Editing a nanobody against a HIRAN domain protein

Target, a HIRAN domain-containing protein from a marine sediment metagenome: MSAIESAIVGIKFHPGSHDKLLETKDGEPVALVRQPDNKYDPNAVACEIDGQMCGFVPADQAKTLAPDIDAGRRVTATLHGYNKLTIEVKDEPDRAAAE

Starting binder, a 126-residue nanobody: QVQLVESGGGLVQAGDSLRLSCAASGRTSGLYAAGWFRQALGKEREFVAVIRLSGGSTYYTDSVKGRFTISRDNAKNTVYLQMNSLKPEDTAVYYCARAYNYYTTGSSNTAPYHYWGQGTQVTVSS

Co-folded model of the target and the binder:
């Protein structure tokens, strides 16, 4: 298990994101949403809180995290401060598809 | 910790409807995607539908679009697959699954799905 300190970027481009981040408590989970169809970055990893788009994981970190997600590694995130993320990556998937 | 239990399968005739349910128990926080997959005899498991549990967006494989509807009831921690206008080609074991991450494209990749049910058989006779 490893932890990566990261952030949410691009916040100002998403309506309501600033207020959502201000109301969100430290330690709350952030959904990491893979966008393999993103025409600008096939490694894109969006950040959502309560289903609301809040921004993206920085592209340089998404470059390594997207393959981890796609390979089935457990990648989870929690918010701290306004826009800081702790991203946890398990060394092995918790459960691989056996079929 | 997470257990997924499918129900609602059975034997029906072509044109009939069935509603599958997938009840989750245990520590489900952080599992943002719920999907249905199916596996016909002698074939690989294939993607059917996925729903984002917050926000509710959905994706479907082409062969079920317009006939199947995935939905959720977050209060019951349950995901449904409403299957209308069933065809013999829909015959398969249907599996529900949950993932910590979800995809905007409805990917057939099963690797991100960390929890799986035991499956429920759907058989559609002509």
């Amino acid at each position: 298990m490893s932890a990566i300190e990261s952030a949410i970027v691009g916040i100002k481009f998403h309506p309501g994101s600033h207020d959502k981040l201000l109301e969100t408590k430290d330690g709350e989970p952030v959904a990491l949403v893979r966008q393999p169809d993103n025409k600008y970055d096939p490694n894109a990893v969006a950040c959502e809180i309560d289903g609301q788009m809040c921004g993206f994981v920085p592209a340089d970190q998404a470059k390594t995290l997207a393959p981890d997600i796609d390979a089935g590694r457990r990648v989870t995130a929690t918010l701290h401060g306004y826009n800081k993320l702790t991203i946890e990556v398990k060394d092995e998937p918790d459960r691989a598809a056996a079929e | 910790q997470v257990q997924l239990v499918e129900s609602g399968g059975g034997l029906v005739q072509a044109g009939d409807s069935l509603r599958l349910s997938c009840a989750a128990s245990g520590r489900t926080s952080g599992l943002y995607a719920a999907g249905w997959f199916r596996q016909a005899l002698g074939k690989e498991r294939e993607f059917v539908a996925v729903i984002r549990l917050s926000g509710g967006s959905t994706y479907y494989t082409d062969s079920v679009k317009g006939r199947f509807t995935i939905s959720r009831d977050n209060a019951k921690n349950t995901v449904y697959l409403q299957m209308n206008s069933l065809k013999p080609e829909d015959t398969a074991v249907y599996y529900c699954a949950r993932a910590y991450n979800y995809y905007t494209t409805g990917s057939s990749n099963t690797a991100p799905y960390h929890y799986w049910g035991q499956g429920t058989q759907v058989t559609v006779s002509s």

The site lay across the target strands A31–R34 and R74–T76, the loop at P36 and D37, the helical residues I69 and D70, and E48 on a further strand. The binder met it mainly through CDR3, with help from CDR1 and CDR2. Numbering runs sequentially along each chain, without an antibody scheme. All structures and binding effects here were computed, and none was measured.

The first variant was H114D. In CDR3, the binder's H114 had hydrogen-bonded to the target's G72 backbone and rested against R74. With the edit introduced, binding was predicted to weaken. The model found no reliable pose. Although aspartate might pair with arginine, it could neither donate that hydrogen bond nor offer a ring, which may have mattered more.

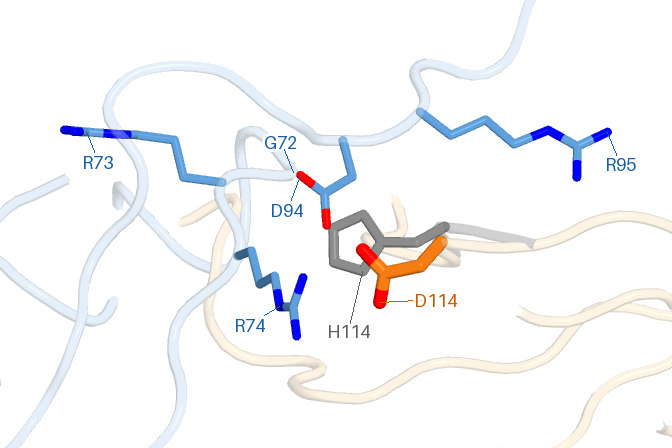
H114D overlaid on the earlier pose near G72 and R74, with the old side chain gray, the new one orange and target residues blue. These views use one predicted model apiece and draw its polar contacts as dashes; the description keeps to bonds found in a majority of the models.

S54D and Y103G came together. The binder's S54, in CDR2, had only grazed target D50 and G51, while Y103, in CDR3, lay against R34, P36, I69 and D70 and hydrogen-bonded to D70. The pair compromised the predicted affinity, and the complex could not be placed with confidence. Glycine removed a well-connected ring and aspartate put like charge near D50, so either could have been responsible.

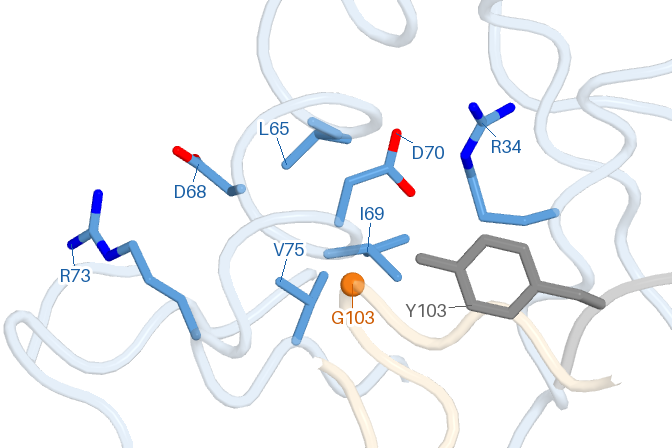
Y103G overlaid on the earlier pose, with target R34, I69 and D70.

N101D altered a CDR3 residue that hydrogen-bonded to the backbone of target L32 and V75 and touched I69. It probably left the binder holding less tightly, according to the model, and no dependable pose emerged. Aspartate has nearly the same shape, so the likely costs were the missing amide donor and a charge among nonpolar residues.

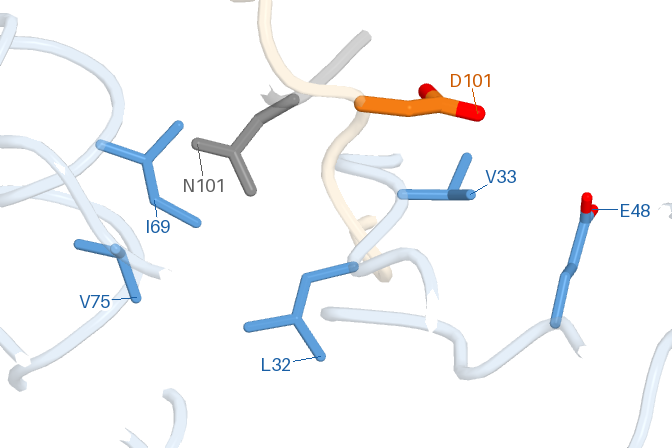
N101D overlaid on the earlier pose, with target L32, I69 and V75.

N101K replaced the same bridge between target L32 and V75. Binding was predicted to weaken, again without a settled pose. With both charges disfavored, the position appeared to need a compact, neutral amide that could both donate and accept hydrogen bonds.

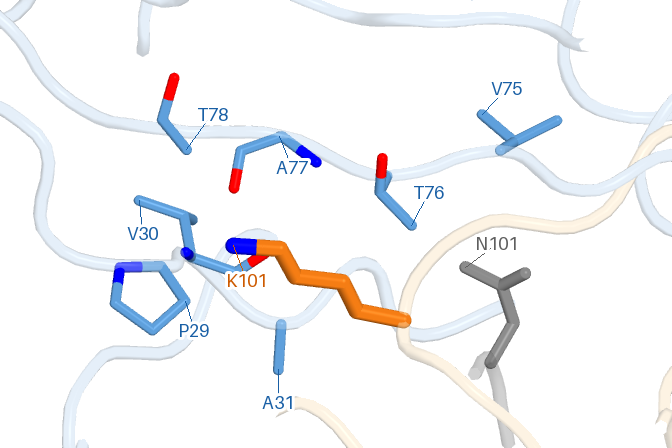
N101K overlaid on the earlier pose, with target A31, V75 and T76.

Y32N changed a CDR1 tyrosine of the binder that leaned on target V30 and A31. Predicted affinity was about conserved. N32 made no lasting contact, suggesting that the ring contributed little at this stage. The edit was not kept.

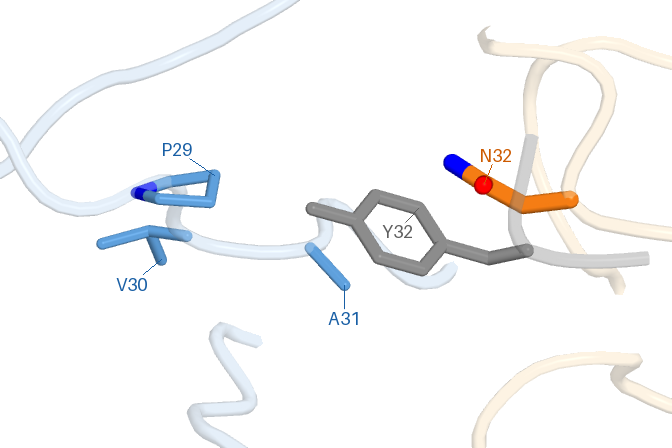
Y32N beside target P29, V30 and A31.

Y103D replaced the binder's ring between target R34, P36, I69 and D70. The modelled binder held the target less tightly and had no well-defined position. A short acid probably could not fill that space, and D70 may have repelled it.

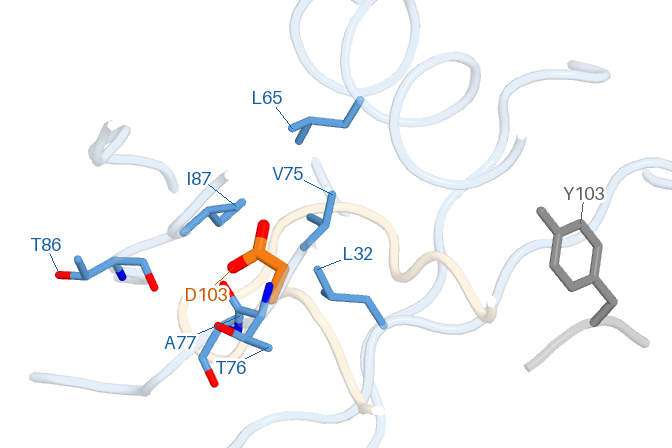
Y103D overlaid on the earlier pose, with target L32, L65 and V75.

Y115A trimmed a CDR3 residue that just brushed target D94 and R95. Binding was expected to stay about the same. A115 had no stable contact, and the pose shifted: the binder's Y32 gained V33 and a hydrogen bond to E48, while Y103 lost its contact with I69 and part of its hold on D70. These changes may have offset each other. Y115 was retained.

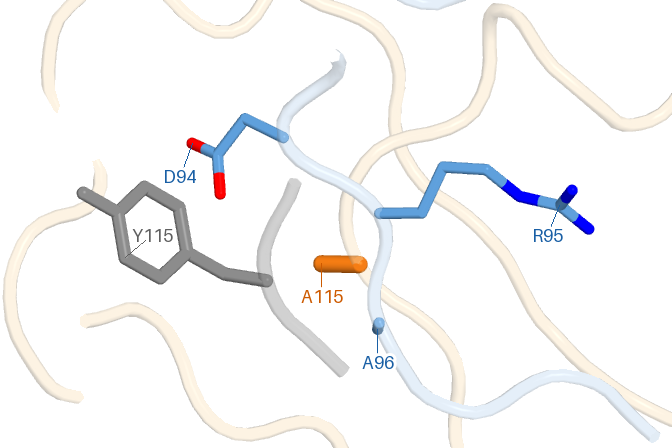
Y115A beside target D94, R95 and A96.

A111I enlarged a CDR3 residue lying at the fringe of target D70, A71, G72 and R95. Computed affinity was compromised, and the pose became uncertain. The branched side chain may have crowded the target or disturbed the binder's loop.

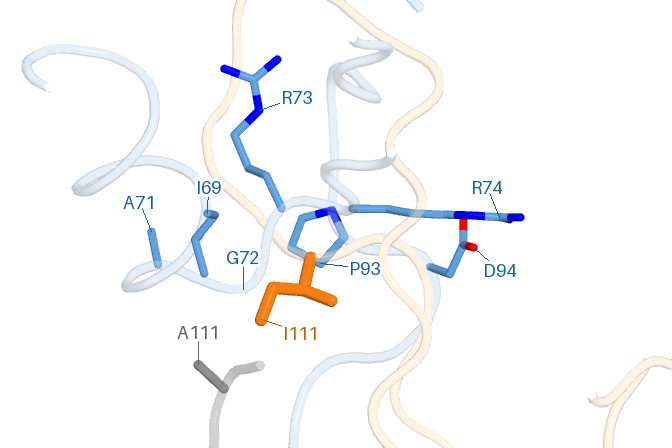
A111I overlaid on the earlier pose, with target A71, G72 and R73.

Y103E returned to the binder's tyrosine that touched I69 and hydrogen-bonded to D70. The prediction was for looser binding, with no trustworthy arrangement of the chains. Extra length evidently did not make an acid a substitute for the ring.

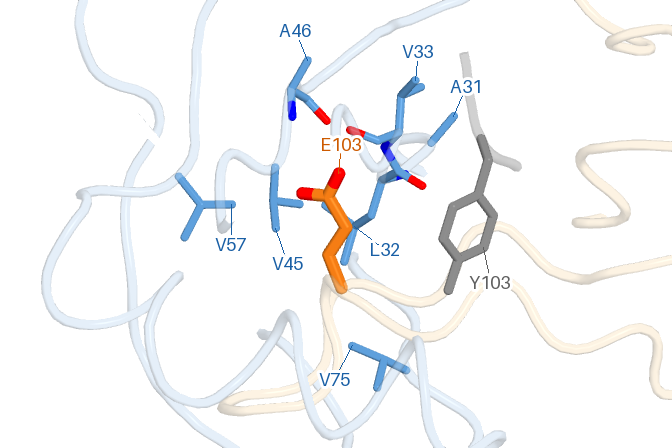
Y103E overlaid on the earlier pose, with target L32, V33 and V75.

Y102N was combined with A111E, both in CDR3. Y102 had covered target V33 and paired backbone to backbone with R34, and A111 had sat lightly near D70. Together they were predicted to weaken binding, and the pose was unresolved. Less cover for V33 and an acid near D70 were both plausible causes that could not be separated.

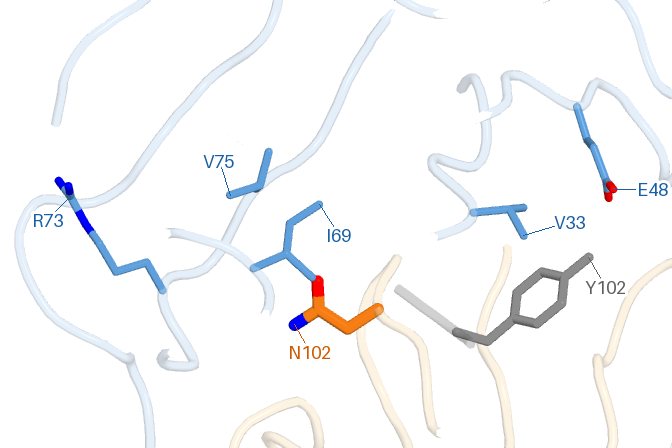
Y102N overlaid on the earlier pose, with target V33, E48 and I69.

R52F replaced the CDR2 arginine that formed a salt bridge with target E48. Predicted affinity fell, and the model did not settle on a binding mode. Phenylalanine probably left the carboxylate without its charged partner.

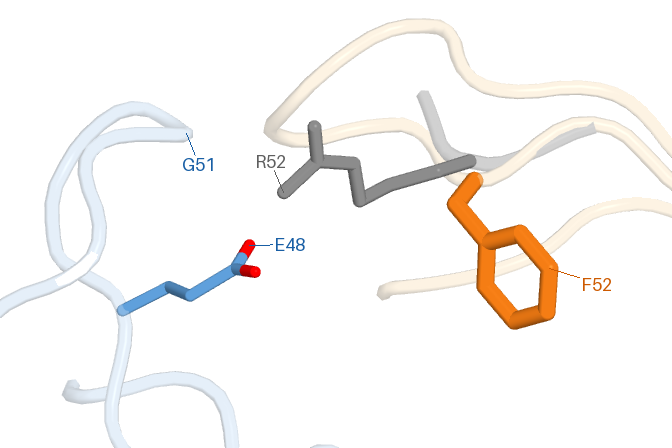
R52F overlaid on the earlier pose, with target E48 and G51.

G55E added a side chain at a CDR2 position with no consistent target contact. The binder was predicted to hold about as tightly as before. E55 reached target G51, but this peripheral contact apparently added little, and the edit was dropped.

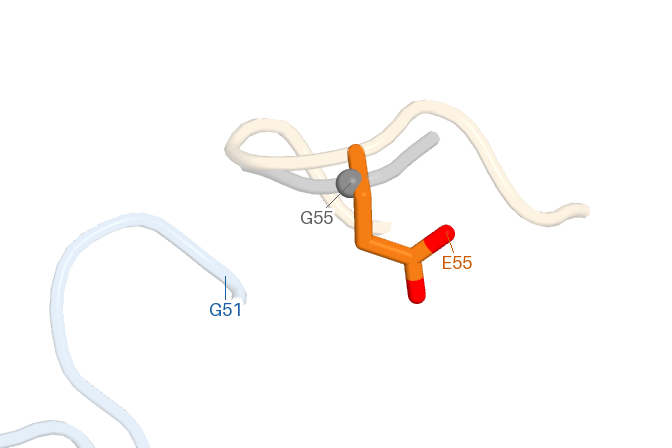
G55E beside target G51.

Y103S put a small hydroxyl side chain in place of the binder's ring spanning R34, P36, I69 and D70. Modelled binding weakened, with no convincing pose. Since neutral serine fared like the acids, the lost aromatic bulk seemed the common cause.

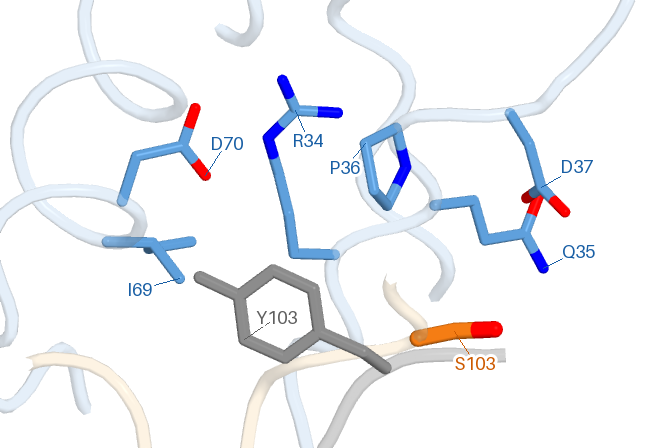
Y103S with target R34, P36, I69 and D70.

Y32K revisited the binder's contact with target V30 and A31. The computed affinity was compromised and the pose was left in doubt. Asparagine had been tolerated, so lysine's length or charge beside these nonpolar residues was a likelier cause than loss of the ring.

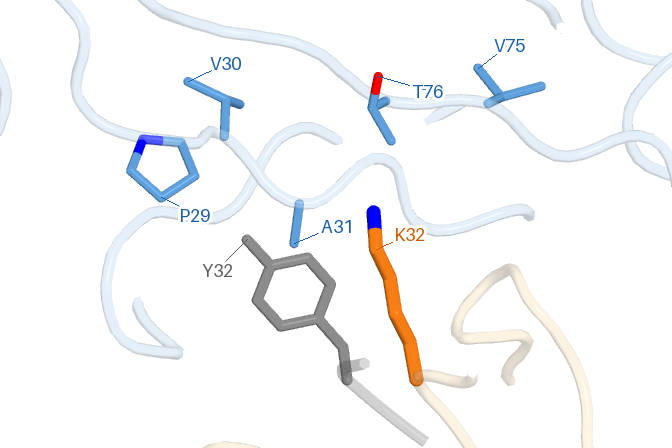
Y32K with target P29, V30 and A31.

T105N changed a CDR3 residue resting on target P36 and D37. The model had this binder holding more tightly. N105 touched the same residues, while the neighboring T104 traded its hydrogen bond to D37 for one to the R34 backbone. A small adjustment of the loop may have improved its fit along that strand. This became the best design so far.

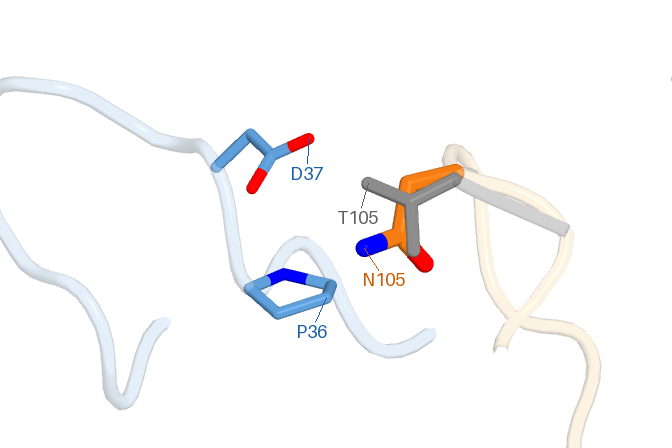
T105N beside target P36 and D37.

Y102W and P112L were added to that design, both in CDR3. In its model, Y102 made only the backbone pairing with target R34, and P112 skimmed I69, D70 and G72. Binding was predicted to improve. W102 kept the pairing and covered V33, L112 lay against D70, and the binder's Y103 gained a hydrogen bond to the I69 backbone. Larger nonpolar side chains probably filled the interface better, though neither edit could be credited alone. Both were carried forward.

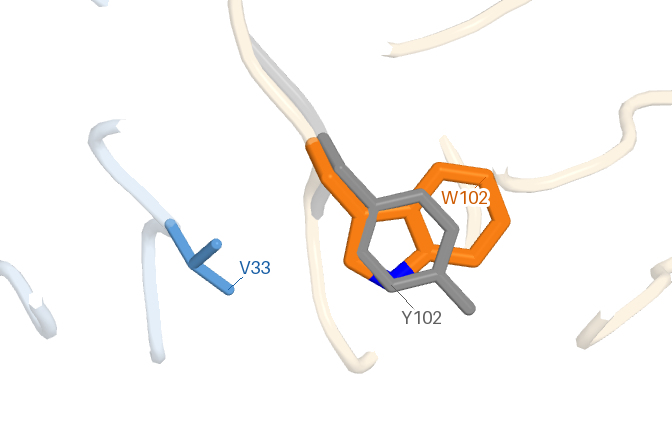
Y102W beside target V33.

Y32L was paired with Y115Q. In the best design so far, the binder's Y32 now touched target A31, V33 and E48 and hydrogen-bonded to E48, while Y115 hydrogen-bonded to R74. Predicted affinity was greatly reduced. L32 of the binder kept only A31, and Q115 bonded to D94 instead. Both tyrosines had acquired contacts since the earlier variants, which may explain the cost, but their shares were unknown. Neither edit was kept.

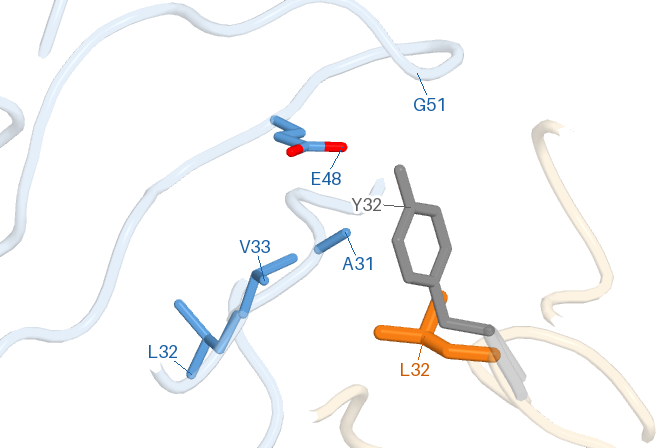
Y32L with target A31, V33 and E48.

R52K changed the binder's partner in the salt bridge to target E48. The binder was predicted to hold more tightly. K52 kept the bridge, consistent with a need for positive charge here, though the contacts did not explain lysine's advantage. This became the best design so far.

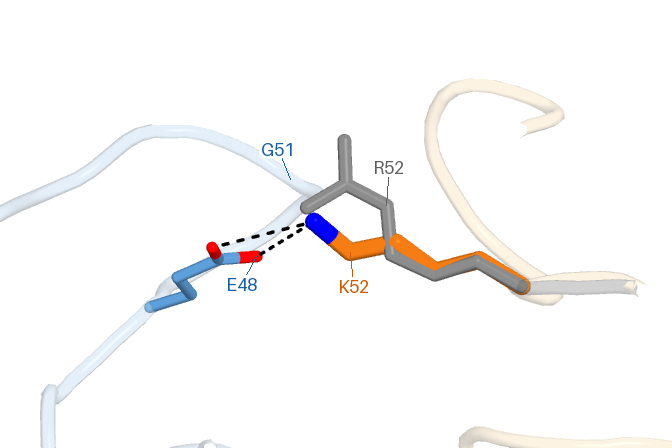
R52K beside target E48 and G51.

N105S shortened the binder residue that now rested on target P36 alone. Binding was expected to weaken. S105 still touched P36, but the binder's Y32 lost its contacts with V33 and E48. The effect may therefore have been indirect, through the seating of the whole binder. N105 stayed.

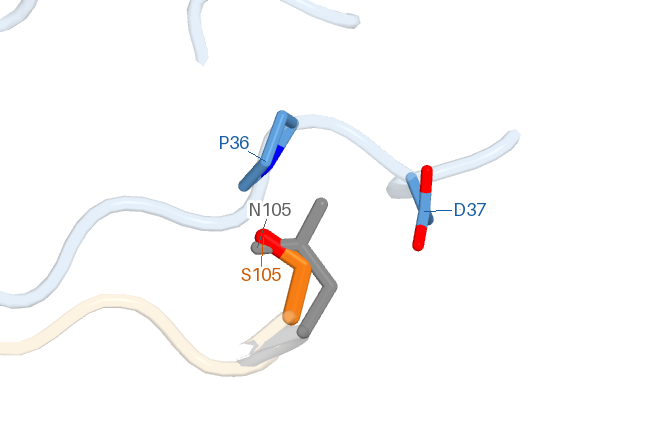
N105S beside target P36 and D37.

The best design overall carried R52K, Y102W, T105N and P112L, and was predicted to bind far better than the start, with a confidently modelled interface.

Final binder: QVQLVESGGGLVQAGDSLRLSCAASGRTSGLYAAGWFRQALGKEREFVAVIKLSGGSTYYTDSVKGRFTISRDNAKNTVYLQMNSLKPEDTAVYYCARAYNWYTNGSSNTALYHYWGQGTQVTVSS

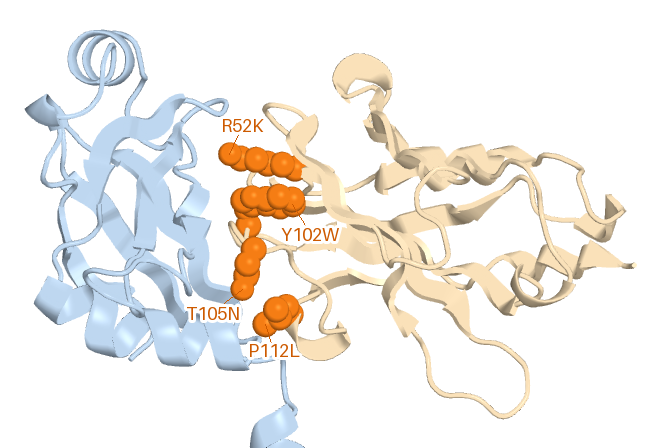
The final complex, with the target pale blue, the binder pale orange and the side chains that differ from the start as orange spheres.

The predictions favored a binder whose CDR3 followed the target's exposed backbone. Its core was a neutral amide at 101 bridging target L32 and V75, a large aromatic at 102 over V33, backbone pairing of 102 and 104 with R34, and tyrosine at 103 between P36, I69 and D70. Asparagine at 105 did better than threonine or serine beside P36. Leucine at 112 suited D70, at least alongside W102, and Y100, H114 and Y115 gathered around R74. Outside CDR3, target E48 called for a positive partner at 52, preferably lysine, and took a hydrogen bond from Y32.

The predictions argued against either charge at 101, small or acidic residues at 103, aspartate at 114, added bulk at 111, phenylalanine at 52 and lysine at 32. They also favored keeping the tyrosines at 32 and 115 once these had engaged the target, even though each had seemed dispensable in the starting design.